Student: The target is a cyclase from Hymenobacter: MANPTPVHSITTHEVADFATWKKAFDAAAPIRARHGLQVHGVYSAPDNANLVTIHGEAPSLEAIQGHFADPEFHAAMKGAGVKSAPDTKMLHKHA

The starting antibody Fv, numbered sequentially along each chain, is: VH: QVQLVQSGAEVKKPGASVKVSCKASGYTFTDYFMNWVRQAPGQGLEWMGDIDLKNGNTQYDKKFQGRVTMTRDTSISTAYMELSRLRSDDTAVYYCARAPLRYDDVGYFDVWGQGTTVTVSS VL: DIQMTQSPSFLSASVGDRVTITCRASQGILSKLAWYQQKPEKAPKRLIYAASSLSSGVPSRFSGSGSGTEFTLTISSLQPEDFATYYCQQLLDVFWTFGQGTKLEIK

Tutor: All the structures and outcomes here are computed predictions, plausible but unchecked by measurement.

Student: The first variant pairs light Lys32Tyr with light Asp93Lys. Lys32 only grazes target Phe68, Ala69 and His74, while Asp93 rests against target Pro86. What happens?

Tutor: Computed binding goes down sharply, and the starting sequence remains the working design. No reliable bound structure emerges. The bulky ring or the reversed charge could be responsible, but their effects cannot be separated.

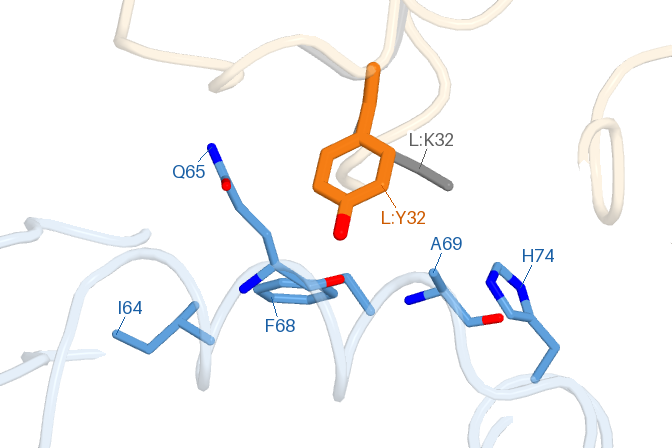
Light Lys32Tyr is shown with the old side chain gray, the new one orange, and target residues including Phe68, Ala69 and His74 blue. Throughout, dashed lines are the polar contacts of just the one model drawn; some don't hold up in repeat predictions, and the text doesn't count them.

Student: What about heavy Tyr103Asn? This CDR-H3 tyrosine lies against target Ala69, Asp70 and Pro71 and hydrogen-bonds to Asp70.

Tutor: That brings a large predicted loss, with no dependable placement on the target. Asparagine can form hydrogen bonds, but it is probably too short and polar to replace the ring's packing.

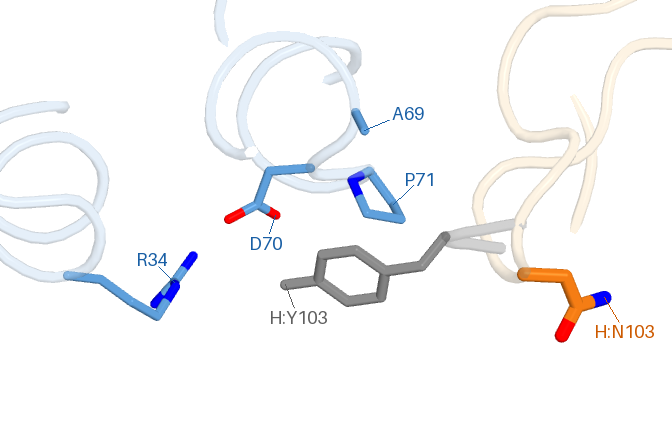
Heavy Tyr103Asn appears beside target Ala69, Asp70 and Pro71.

Student: And if the same tyrosine becomes valine, heavy Tyr103Val?

Tutor: Computed binding is about level, so the working design keeps tyrosine. Valine retains only the contact with target Pro71, while light Val94 picks up target His74. Taken with the asparagine result, this suggests that nonpolar contact matters more here than the hydrogen bond.

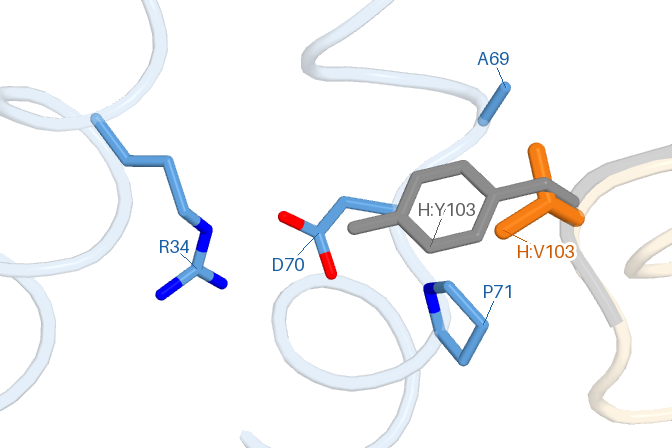
Heavy Tyr103Val appears beside target Ala69, Asp70 and Pro71.

Student: Light Leu92Ile alters a CDR-L3 residue that touches target Phe68. How does it fare?

Tutor: It is predicted to bind better and becomes the working design. Isoleucine still meets target Phe68, and light Val94 gains contact with target His74. Branching nearer the backbone may settle the loop differently, though the contacts give no clear explanation.

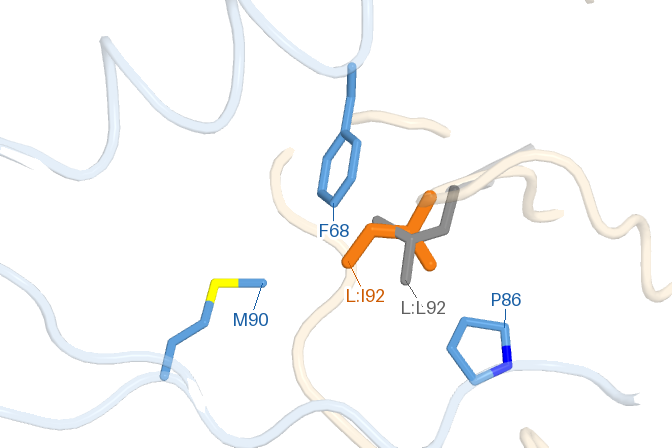
Light Leu92Ile is drawn with target Phe68, Pro86 and Met90.

Student: Heavy Asp50, in CDR-H2, forms a salt bridge with target Lys78. What does heavy Asp50Thr do?

Tutor: It is predicted to be very harmful, leaving no trustworthy complex. Neutral threonine cannot balance the lysine's positive charge, which is the likely cost.

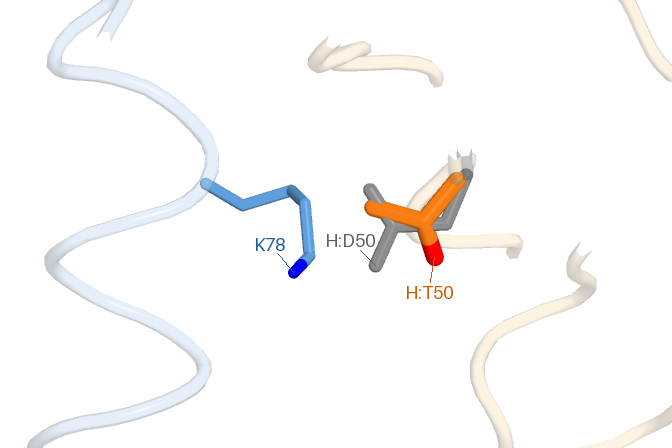
Heavy Asp50Thr is shown next to target Lys78.

Student: How about heavy Val106Glu? That CDR-H3 valine sits against target Ala69, Pro71 and His74.

Tutor: Computed binding drops steeply, and the antibody's position becomes uncertain. Glutamate probably pushes a longer, charged side chain into a snug, largely nonpolar patch of the target's helical surface.

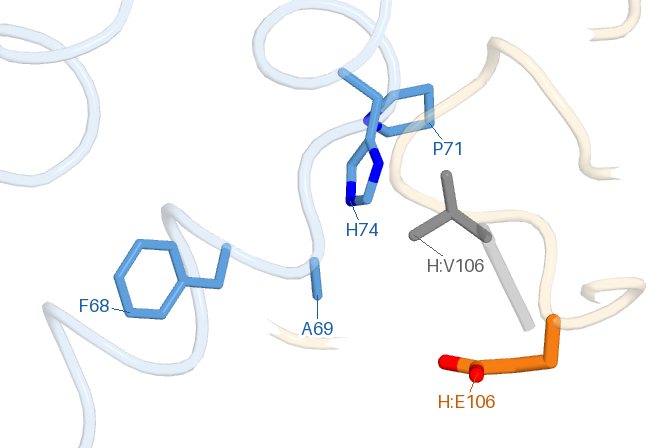
Heavy Val106Glu is drawn among target Ala69, Pro71 and His74.

Student: Light Val94 touches target Phe73, His74 and Met77 in the working design. What follows from light Val94Glu?

Tutor: The variant is predicted to bind far worse, with no credible docking. Burying a carboxylate against phenylalanine and methionine would strip away its water with little in return, which may explain the result.

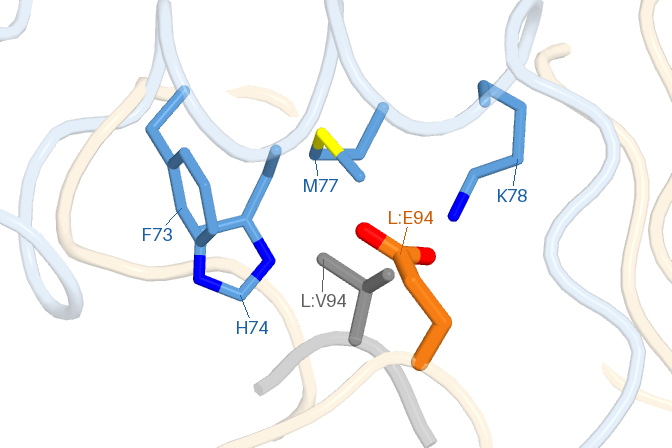
Light Val94Glu appears with target Phe73, His74 and Met77.

Student: Next is light Phe95Trp. The phenylalanine lies along the target loop at Lys83, Ser84 and Ala85.

Tutor: This gives a predicted gain and joins light Ile92 in the working design. Tryptophan covers target Ser84, Ala85 and Pro86, and light Asp93 gains a hydrogen bond to target Thr88. Heavy Lys62 loses a backbone hydrogen bond with target Lys83, and light Gln27 loses contact with target Asp87. The broader ring seems to fit the loop well enough to outweigh those losses.

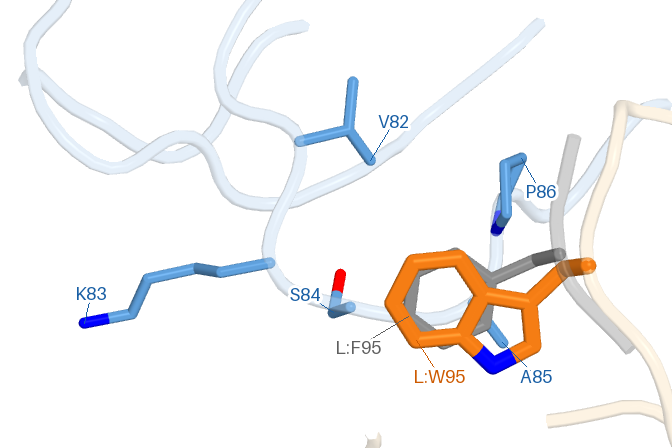
Light Phe95Trp is shown along target Val82 through Pro86.

Student: Suppose light Asp93Leu comes with light Trp95Thr. Besides its bond to target Thr88, Asp93 touches target Phe68 and Pro86, and Trp95 has the loop contacts just described.

Tutor: Together they cause a large predicted loss, and no bound arrangement is convincing. Leucine cannot make that side-chain hydrogen bond, and threonine offers much less surface than tryptophan. Either or both could matter.

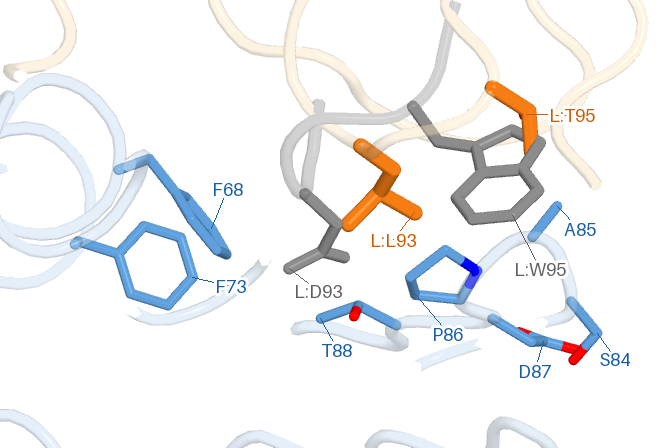
Light Asp93Leu and Trp95Thr appear with target Phe68 and Ser84 through Thr88.

Student: What of heavy Asp52Glu with light Leu30Val? Asp52 contacts target Lys78, and Leu30, in CDR-L1, meets target Gln65, Phe68 and Met90.

Tutor: Computed binding goes far down, without a reliable structure to inspect. Glutamate keeps the charge but may crowd the lysine, while valine may fall short of the hydrophobic patch. Neither mutation can be blamed individually.

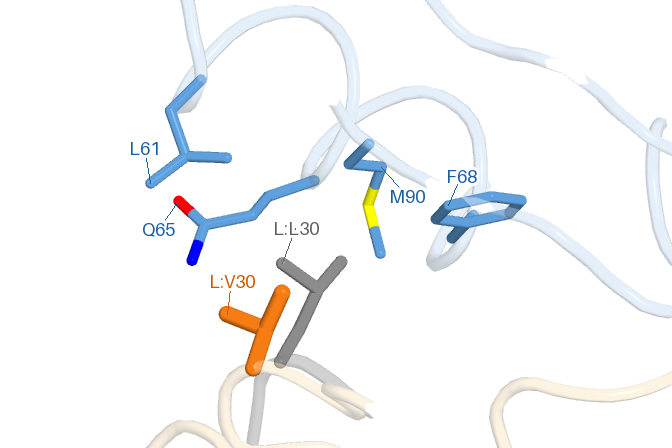
Light Leu30Val is drawn with target Leu61, Gln65, Phe68 and Met90.

Student: Heavy Val106His returns to the valine against target Ala69, Pro71 and His74. How does histidine do?

Tutor: It is predicted to be strongly harmful, and its contacts cannot be assigned with confidence. Histidine is mostly neutral, so charge alone seems not to be the issue at this position. Like glutamate, it is larger and more polar than valine.

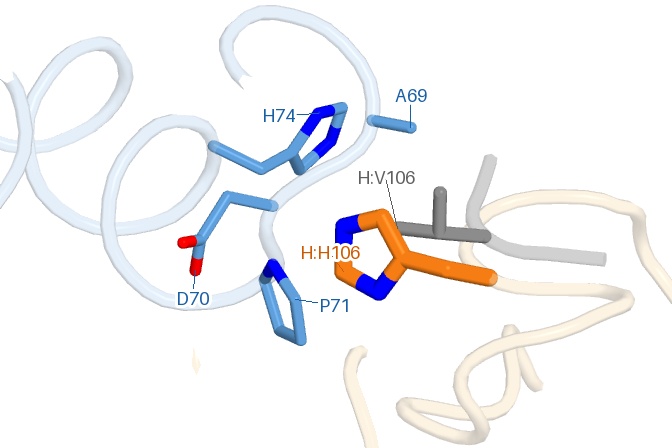
Heavy Val106His appears among target Ala69, Asp70, Pro71 and His74.

Student: Another variant combines heavy Asp50Ile and light Leu30Phe. These replace the salt-bridge partner of target Lys78 and the leucine against target Gln65, Phe68 and Met90.

Tutor: The pair is predicted to bind much worse and finds no dependable placement. Losing the salt bridge could be enough, as heavy Asp50Thr suggests, so the effect of phenylalanine remains unknown.

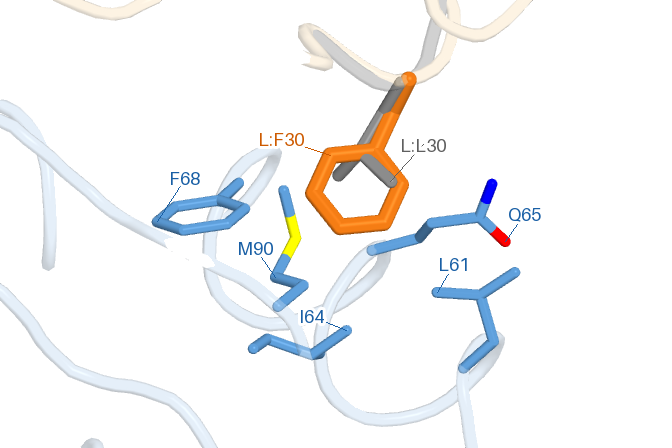
Light Leu30Phe is shown with target Leu61, Ile64, Gln65, Phe68 and Met90.

Student: What about heavy Leu101Ile with light Ile92Leu? Leu101, in CDR-H3, just brushes target Pro71 and His74, while Ile92 now contacts target Phe68 and Met90.

Tutor: Computed binding goes up, and both mutations enter the working design. Heavy Ile101 only skims target Pro71. The restored light Leu92 touches target Phe68, Thr88 and Met90, and light Asp93 also settles against Thr88. Closer packing on that strand may help, but neither mutation earns the credit alone. Since isoleucine is favored at light 92 in an earlier variant, the preference there may depend on its surroundings.

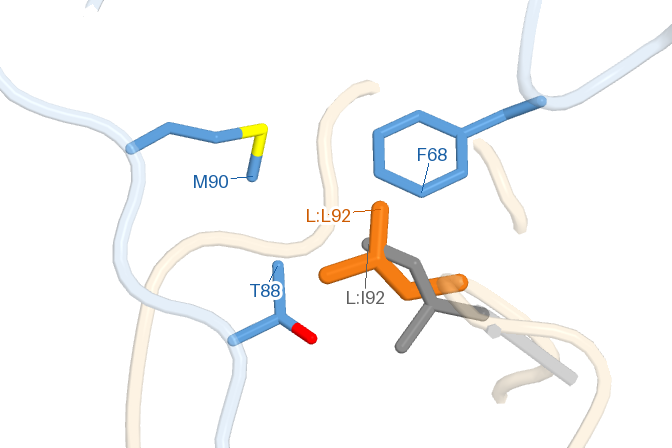
Light Ile92Leu is drawn beside target Phe68, Thr88 and Met90.

Student: Heavy Asn57, in CDR-H2, rests on target Lys78 and Gly79. What does heavy Asn57Tyr give?

Tutor: It gives a large predicted loss. Tyrosine touches the same two residues, but light Leu92 and Asp93 both lose their packing against target Thr88. The larger ring may shift the whole antibody, though the local contacts do not explain so large a drop.

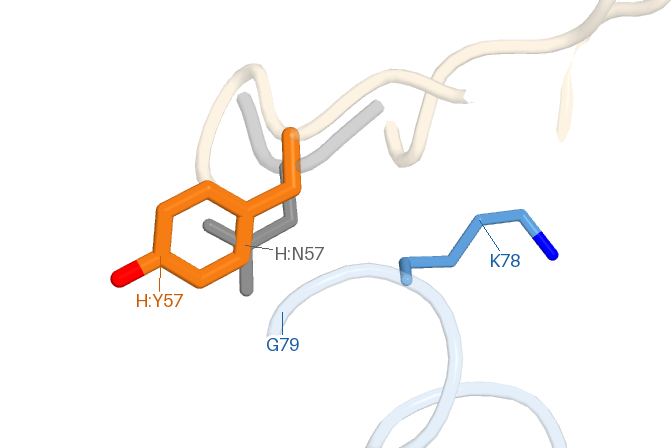
Heavy Asn57Tyr appears next to target Lys78 and Gly79.

Student: And heavy Val106Ala, which puts a smaller residue where valine meets target Ala69, Pro71 and His74?

Tutor: Computed binding falls a long way. Alanine scarcely reaches target Pro71, and heavy Tyr103 loses its hydrogen bond to target Asp70 and its packing against Asp70 and Pro71. Light Leu92, Val94 and Trp96 gain contacts with target Gln65, Pro86 and His74, respectively, but apparently cannot compensate. Valine seems to fill this spot and support the nearby tyrosine.

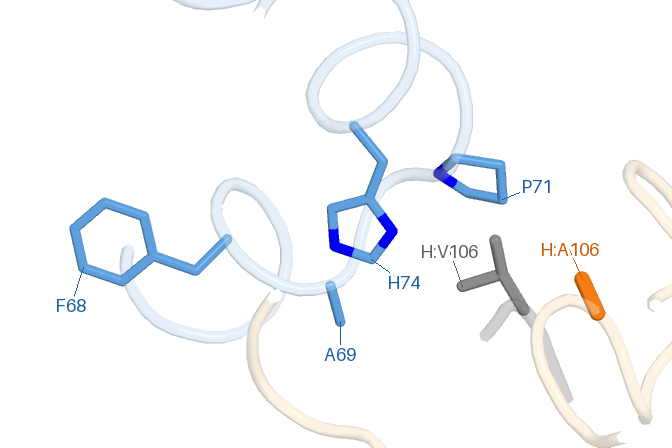
Heavy Val106Ala is shown with target Phe68, Ala69, Pro71 and His74.

Student: How does light Asp93His fare? The aspartate touches target Phe68, Pro86 and Thr88, with a hydrogen bond to Thr88.

Tutor: It is predicted to be harmless but no real help, so the working design keeps aspartate. Histidine preserves the hydrogen bond and contacts target Thr11, Phe68, Phe73, Met77 and Pro86, while light Leu92 loses target Thr88. A negative charge appears unnecessary here, and wider contact need not raise computed binding.

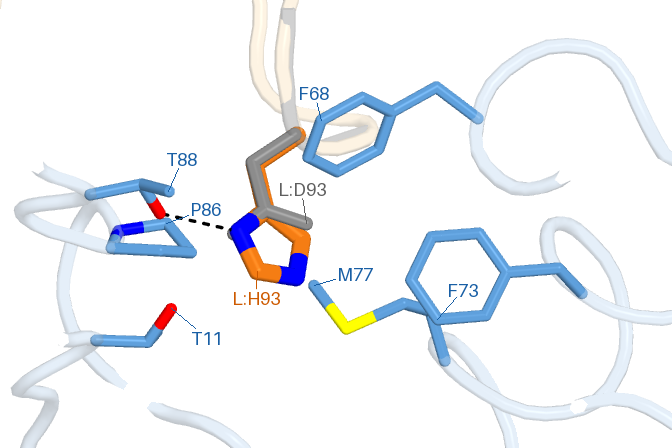
Light Asp93His is drawn among target Thr11, Phe68, Phe73, Met77, Pro86 and Thr88.

Student: Which design comes out best overall?

Tutor: It is the one carrying heavy Leu101Ile and light Phe95Trp, with light 92 back at leucine. It is predicted to bind far better than the start, with a confidently modelled interface.

Its sequence is: VH: QVQLVQSGAEVKKPGASVKVSCKASGYTFTDYFMNWVRQAPGQGLEWMGDIDLKNGNTQYDKKFQGRVTMTRDTSISTAYMELSRLRSDDTAVYYCARAPIRYDDVGYFDVWGQGTTVTVSS VL: DIQMTQSPSFLSASVGDRVTITCRASQGILSKLAWYQQKPEKAPKRLIYAASSLSSGVPSRFSGSGSGTEFTLTISSLQPEDFATYYCQQLLDVWWTFGQGTKLEIK

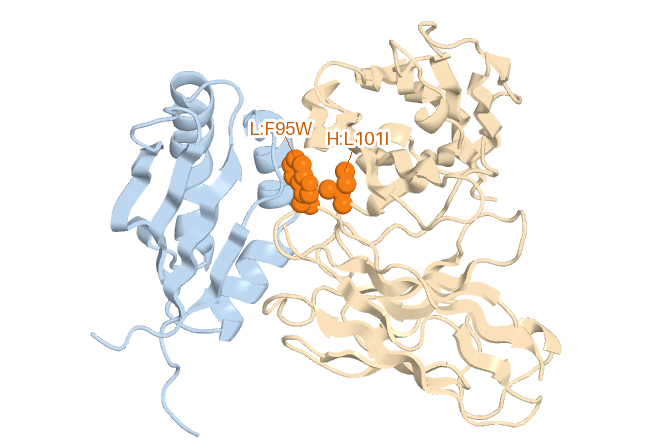
The whole final complex shows the target pale blue and the binder pale orange, with heavy Leu101Ile and light Phe95Trp as orange spheres.

Student: So what does this target want from a binder?

Tutor: On the heavy chain, the predictions favor aspartate at 50 to pair with target Lys78, and compact asparagine over tyrosine at 57. At 106 they favor valine against target Ala69, Pro71 and His74. Position 103 appears to need nonpolar surface against target Pro71, which tyrosine or valine supplies.

On the light chain, they favor tryptophan at 95 along the target loop from Val82 to Pro86, valine at 94 against target Phe73 and Met77, and leucine or isoleucine at 92 against target Phe68. Light Leu30 also covers Phe68, though it is never changed alone. At 93, aspartate and histidine both supply a hydrogen bond to target Thr88.

The predictions argue against removing the charge at heavy 50, burying one at light 94, putting asparagine at heavy 103, or making heavy 106 either smaller or larger and more polar.